Mutating a nanobody against a cold-shock protein

The target is a cold-shock protein from Bradyrhizobium.

Target sequence: MATGIVKWFNATKGFGFIQPDDGGQDVFVHISAVERASLSGLAEGQKVSYEVQVDQKRGKSSAENLRV

Starting nanobody (the binder), numbered sequentially like the target: QVQLVETGGGLVQAGGSLRLSCAASGRSFSDFIMAWFRQAPGTEREFVALILDDGDAYYADSVKGRFVISRDNDKNMAYLQMNSLKSEDTAIYYCGAISYEDRPGALDYRSYDYWGQGTQVTVSS

Predicted complex (target, then binder):
Amino acid sequence: MATGIVKWFNATKGFGFIQPDDGGQDVFVHISAVERASLSGLAEGQKVSYEVQVDQKRGKSSAENLRV
Amino acid sequence: QVQLVETGGGLVQAGGSLRLSCAASGRSFSDFIMAWFRQAPGTEREFVALILDDGDAYYADSVKGRFVISRDNDKNMAYLQMNSLKSEDTAIYYCGAISYEDRPGALDYRSYDYWGQGTQVTVSS
Repeated sequence: MATGIVKWFNATKGFGFIQPDDGGQDVFVHISAVERASLSGLAEGQKVSYEVQVDQKRGKSSAENLRV
Repeated sequence: QVQLVETGGGLVQAGGSLRLSCAASGRSFSDFIMAWFRQAPGTEREFVALILDDGDAYYADSVKGRFVISRDNDKNMAYLQMNSLKSEDTAIYYCGAISYEDRPGALDYRSYDYWGQGTQVTVSS
């Protein structure tokens, strides 16, 4: 379980970035994760909690299980 | 296969402006997120800005409000307008391209498939 601040979200293109509270690289979030959390979108500056999921095939990570 | 060539680097005084250009050839330019990264001696390549095919852009905090990324899809060009330059902006600037399918890695230089050769920007005080 990690926490962060939404830095940018483009609803039309369906993704955005979250700045982790404890530092490090910003975390990618796909709009499908926002929808699965029953959220209508994310706003810049919004606090969120999330889990980092790593795609083993590509070695890329994304935010899942979002809560606001 | 995509070929990228940067131009526009040079020596500029602090507070000045410079515009970098990135010419792309090969595959359709509109398939890519275009980005600028930079590297100062002794550091890793650092994210500066990216721009989507529709013109929406995302910036590193260190350049936000001073740099403007843009693209011209008809001419296969991406640009970085750098204003209010500081000595810490001194670096080799690289244009990169990443496919939309790979966008989870768009902030990570290790995820980019295509790079230009780089153009030196030196900001003197």

All structures and binding changes here are computer predictions, not measurements.

1. Q: How do Y100T, D102Q and P104Q in the binder's CDR3 change predicted binding? A: They leave it about as is, so the starting design remains the parent. T100 gives up tyrosine's packing on target K13, and neutral Q102 loses the salt bridge to target R58. Q104 keeps proline's contact with target F28 and also reaches K60, while binder D61 gains a hydrogen bond to target Q19. The gains may offset the losses.

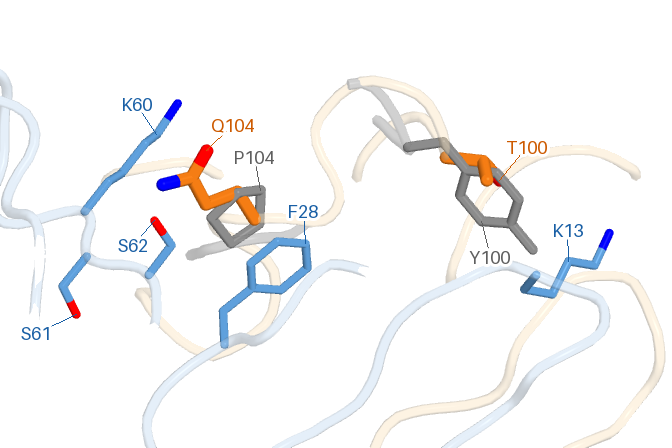
P104Q and Y100T near target K13, F28 and K60, with old side chains gray, new ones orange and target residues blue. These views use one predicted model apiece and draw its polar contacts as dashes; the discussion ignores those that don't recur across predictions.

2. Q: Relative to the parent, would P104W, L107K and D108S in CDR3 be expected to raise or lower binding? A: Lower it, most likely. In the parent, P104 rests on target F28, L107 packs on F17 and hydrogen-bonds through its backbone to Q25, and D108 grazes Q25. The variant cannot be placed reliably, so its contacts are unknown. A charged lysine may be a poor substitute for leucine against F17.

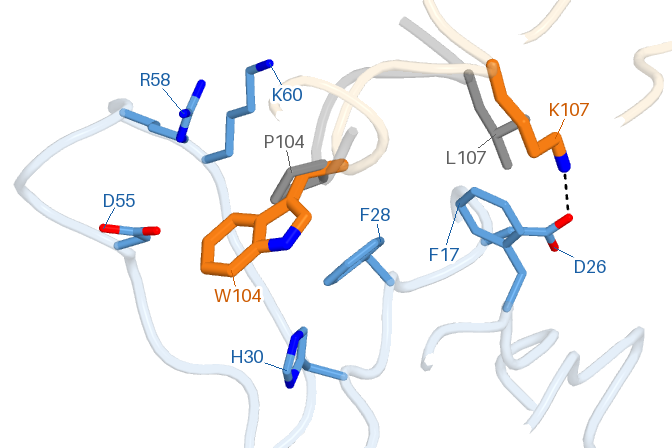
P104W and L107K near target F17, D26, F28 and K60.

3. Q: For predicted binding, is the variant with D53S and D54G in CDR2 and P104A in CDR3 an upgrade or a downgrade? A: A downgrade. The parent's D53 forms a salt bridge with target K13, and D54 packs against that same lysine. No trustworthy complex emerges, but removing two negative charges beside K13 is a plausible cost. Alanine also offers target F28 less surface than proline does.

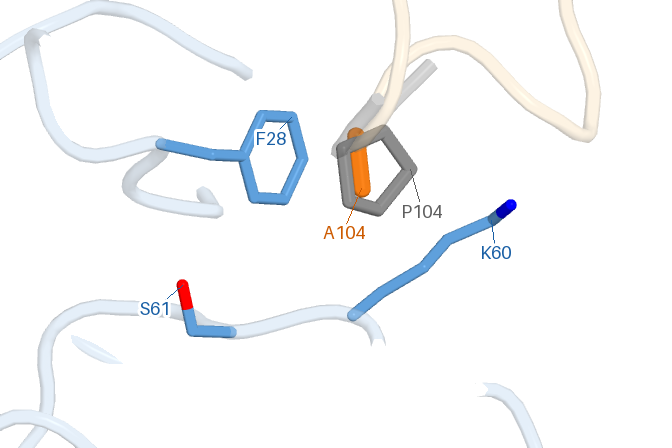
P104A near target F28, K60 and S61.

4. Q: Is the D53Y, A57W, R103H variant predicted to retain less affinity than the parent? A: Yes, far less. Tyrosine cannot replace D53's salt bridge to target K13. Tryptophan adds bulk where A57's backbone hydrogen-bonds to target W8, and histidine shortens a side chain that lies on target F15 and F28 and bonds to H30. The variant's placement is uncertain, and any of these could contribute.

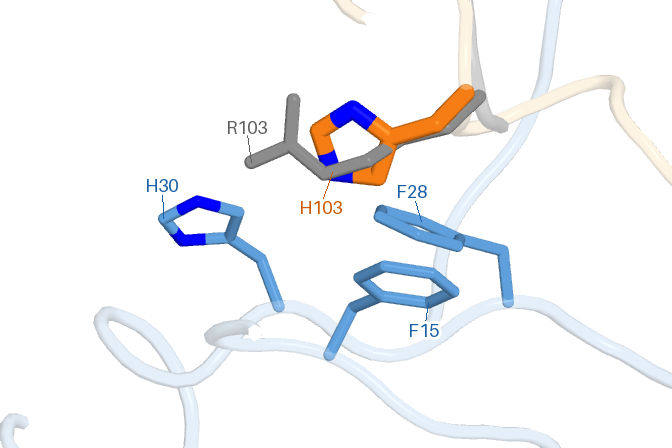
R103H near target F15, F28 and H30.

5. Q: Is the D54N, Y100K variant a predicted gain, loss or neutral change in binding? A: A large loss. Both parent residues pack on target K13, and the variant has no dependable binding geometry. Removing a negative charge and adding a positive one beside that lysine may be unfavorable. Variant 1 tolerates losing Y100's packing, which points toward charge as the problem.

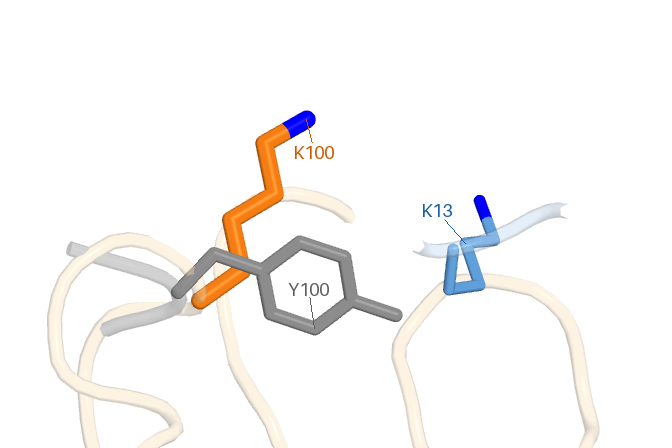
Y100K near target K13, with the variant overlaid on the parent's pose.

6. Q: Briefly, what do Y100F and P104W do to predicted binding? A: They boost it, and this variant becomes the parent. Without the hydroxyl, F100 keeps target K13 and adds packing on F15. The broad W104 ring covers target F28 and extends to R58 and K60, and binder D61 gains a hydrogen bond to target Q19. Broader packing probably helps, though the credit cannot be divided. P104W also appears in variant 2, so that loss likely depends on its accompanying mutations.

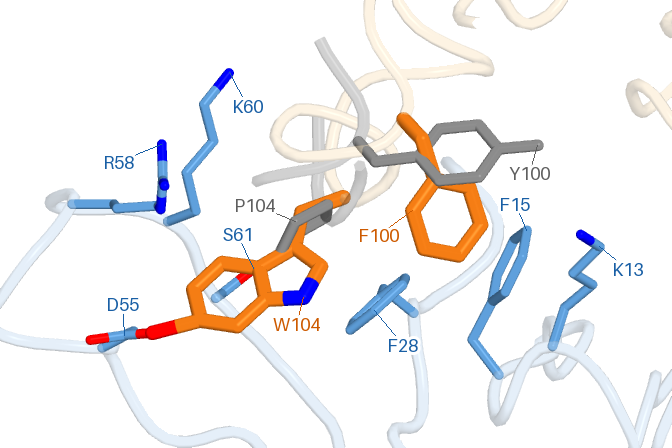
P104W and Y100F near target K13, F15, F28, R58 and K60.

7. Q: Would F32Y, F100Y and R103I be expected to raise or lower binding relative to the new parent? A: Lower it, most likely. Position 32, in CDR1, makes no lasting target contact with either residue. Y100 keeps target K13 but loses F15, and I103 still packs on target F15 and F28 but cannot hydrogen-bond to H30. Binder D54 also slips off target K13. These small losses may add up.

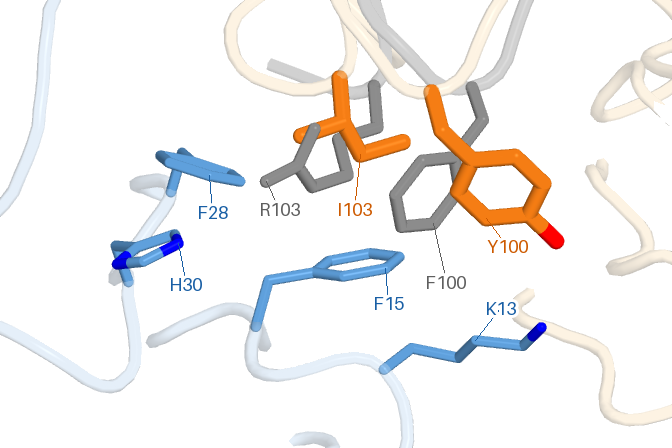
R103I and F100Y near target K13, F15, F28 and H30.

8. Q: Is the R103N, L107M, S111D variant an upgrade or a downgrade in modelled binding? A: A large upgrade, and the next parent. N103 keeps target F15 and F28 while giving up the bond to H30. Where L107 touches target F17 and D26, flexible M107 packs on K7, W8 and F17, with a backbone hydrogen bond to Q25. Position 111 has no stable contact before or after.

Target W8 also changes partners, losing binder L52, D56 and A57 and gaining L50. Binder Y58 gains a hydrogen bond to target N10, and binder A106 packs on target F17. A better fit around W8 and F17 may explain the gain, though no mutation is isolated.

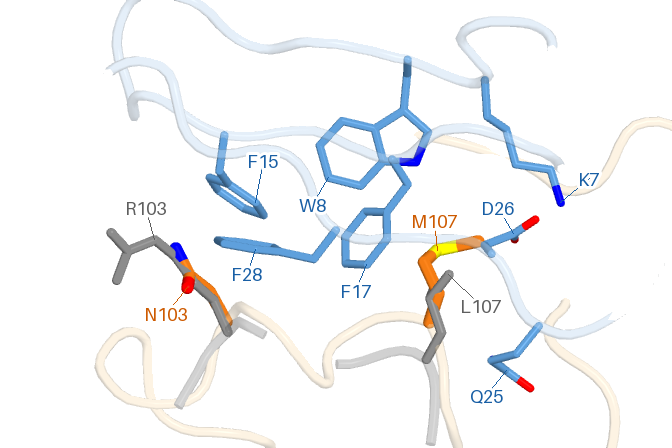
L107M and R103N near target K7, W8, F15, F17 and F28.

9. Q: Does the Y58K, F100L variant retain less predicted affinity than the parent? A: Yes, much less. In the parent, CDR2's Y58 packs on target W8 and hydrogen-bonds to N10, while F100 lies against target K13 and F15. The variant's pose is unresolved. Both mutations remove a ring from beside an aromatic target residue, which may weaken packing.

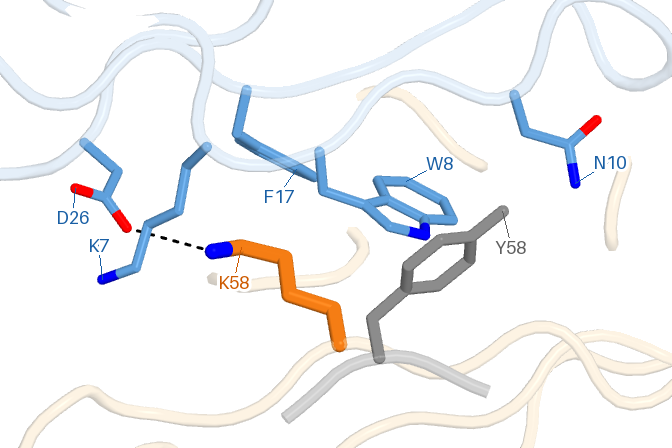
Y58K near target K7, W8, N10 and F17.

10. Q: Label the N103P, M107L, D111S variant as gain, loss or neutral for predicted binding. A: Loss, and a large one. P103 still touches target F15 and F28, and S111 gains a hydrogen bond to target K60, but L107 keeps only F17 of methionine's partners. The binder shifts: L52 and D56 return to target W8 as L50 leaves it, D54 loses target K13, and Y58 loses its bond to target N10. Undoing much of variant 8's arrangement is a likely cause, and proline may also constrain the loop.

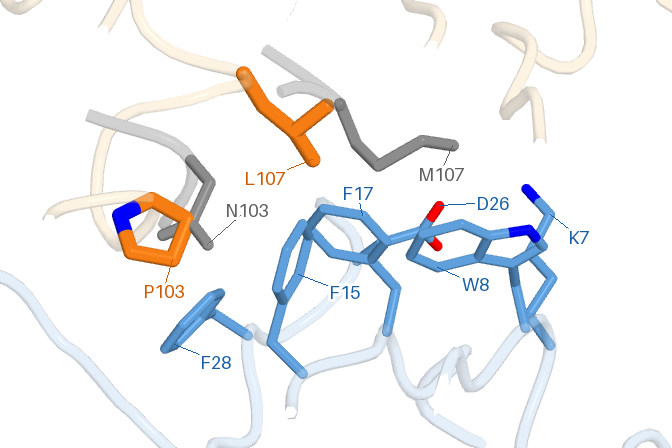
M107L and N103P near target K7, W8, F15, F17 and F28.

11. Q: In short, how do F100W and N103W alter computed binding? A: They erode it sharply. W100 keeps target K13 and F15, while W103 keeps target F15 and F28 and adds H30. Only binder L52's packing on target F15 disappears. The contacts do not explain so large a drop, although two bulky rings may crowd F15.

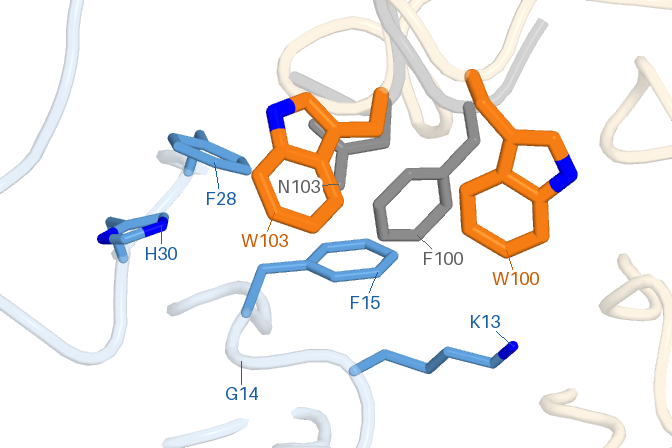
N103W and F100W near target K13, F15, F28 and H30.

12. Q: Relative to the parent, should F100Y, W104P and M107L raise or lower binding? A: Most likely lower it, by a wide margin. All three restore starting residues, and no reliable complex is predicted. The parent's F100 reaches target F15, W104 spans F28 and K60, and M107 reaches K7 and W8. The starting residues cover less of this surface in earlier designs, which probably accounts for the drop.

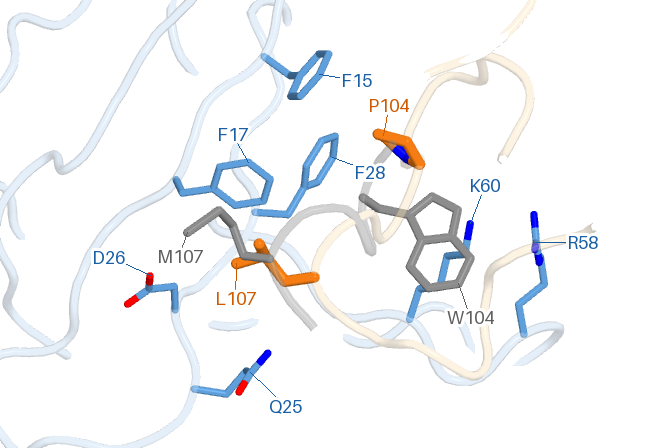
M107L and W104P near target F17, Q25, F28 and K60.

13. Q: For predicted binding, is the CDR2 variant D53E, D54N, Y58D an upgrade or a downgrade? A: A steep downgrade. E53 preserves the salt bridge to target K13, but N54 leaves K13 and only brushes N10. D58 trades tyrosine's contacts with target W8 and N10 for a salt bridge to K7 and packing on F17 and D26, where two negative charges now sit close.

The binder shifts, gaining some hydrophobic packing but losing the links from its D56, K64 and W104 to target N10, E44 and K60, respectively. Repulsion and lost contacts seem to outweigh the new salt bridge.

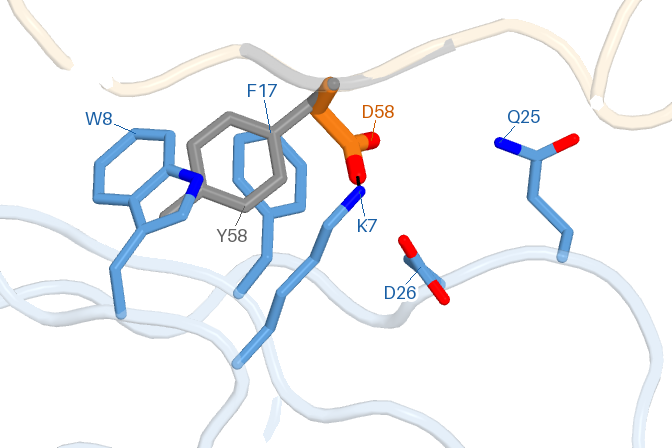
Y58D near target K7, W8, F17 and D26, with the parent overlaid on the new pose.

14. Q: Is the D53A, N103S, R110Y variant expected to retain less affinity than the parent? A: Yes, far less. Alanine removes D53's charge beside target K13, and serine offers target F15 and F28 less surface than asparagine. The parent's R110 only skims target Q25. With the variant's placement in doubt, the missing salt bridge is a suspect but not a proven cause.

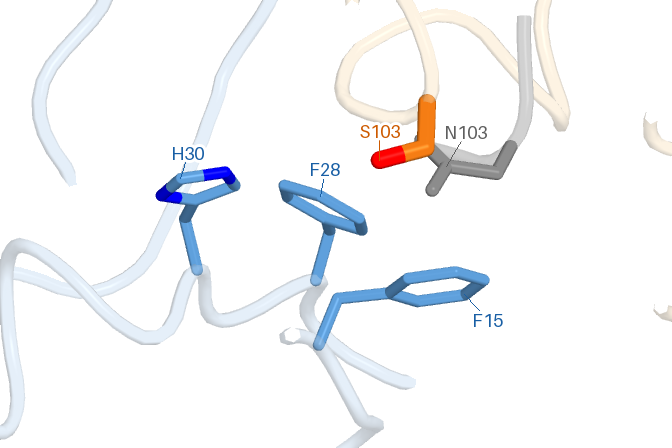
N103S near target F15, F28 and H30.

15. Q: Do D102N, N103R and M107H amount to a predicted gain, a loss or neither? A: A gain, and this variant becomes the parent. Position 102 has no persistent contact either way. R103 keeps target F15 and F28 and restores the hydrogen bond to H30. H107 gives up target K7 but keeps the packing on W8 and F17 and the backbone bond to Q25, adding hydrogen bonds to W8 and D26. Side chains that both pack and hydrogen-bond appear to suit these sites.

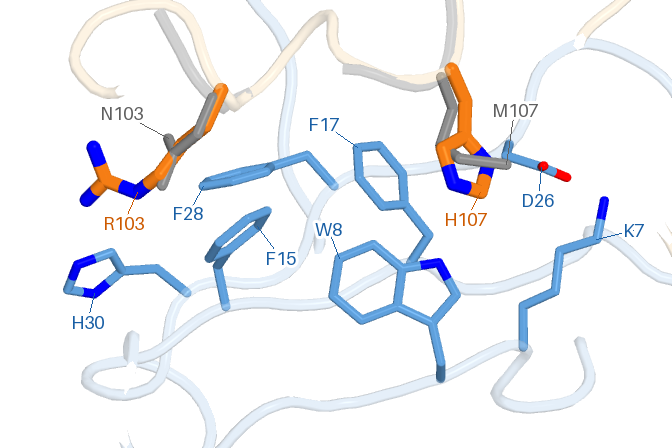
M107H and N103R near target W8, F15, F17, D26, F28 and H30.

16. Q: How do L52F, Y58H and R110Y change predicted binding? A: They erode it. F52 keeps target K13 and F15 but loses N10, H58 preserves tyrosine's contacts with target W8 and N10, and Y110 drops a faint contact with target Q25. Binder D54 swaps packing on target K13 for a salt bridge. Binder H107 and D108 lose their hold on target Q25, and binder D61 approaches the like-charged target E44. Those indirect changes may be the cost.

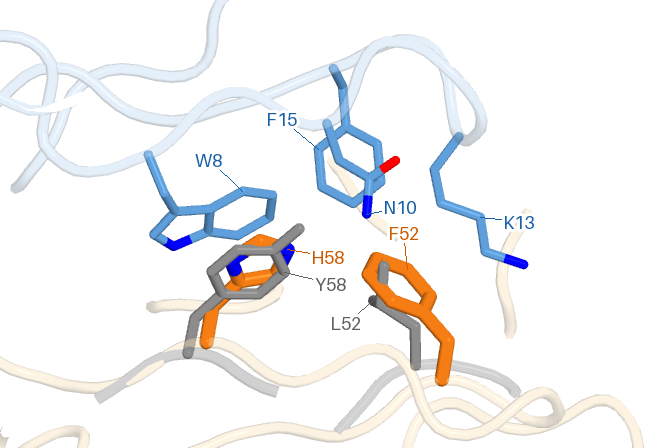
L52F and Y58H near target W8, N10, K13 and F15.

The best design overall is variant 15, which has a confidently modelled interface and is predicted to bind far better than the start. It carries Y100F, D102N, P104W, L107H and S111D, with position 103 back at arginine.

Final sequence: QVQLVETGGGLVQAGGSLRLSCAASGRSFSDFIMAWFRQAPGTEREFVALILDDGDAYYADSVKGRFVISRDNDKNMAYLQMNSLKSEDTAIYYCGAISFENRWGAHDYRDYDYWGQGTQVTVSS

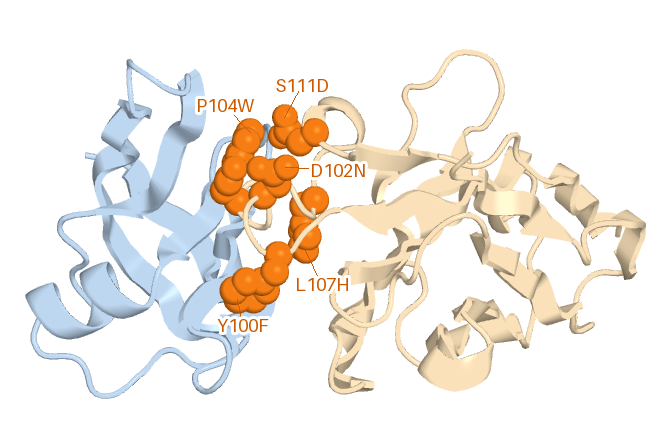
The final complex, with the target pale blue, the binder pale orange and side chains that differ from the start as orange spheres.

The predictions favor a binder that covers the target's aromatic W8, F15, F17 and F28 while hydrogen-bonding to their polar neighbors. In CDR3, that means phenylalanine at 100 against target K13 and F15, and tryptophan at 104 across F28 and K60. Position 103 suits arginine, which packs and also bonds to target H30, although asparagine works too. Position 107 suits histidine or methionine, which reach both W8 and F17 of the target.

In CDR2, the predictions favor keeping D53 and D54 beside target K13, L50 and L52 for hydrophobic packing, and D56 and Y58 bonded to target N10, with Y58's ring on W8. Framework K64 adds a salt bridge to target E44.

They disfavor removing negative charge or adding positive charge near target K13, placing an acid beside target D26, and putting tryptophan at both binder positions 100 and 103. Every variant combines mutations, so these preferences are inferences from groups of changes.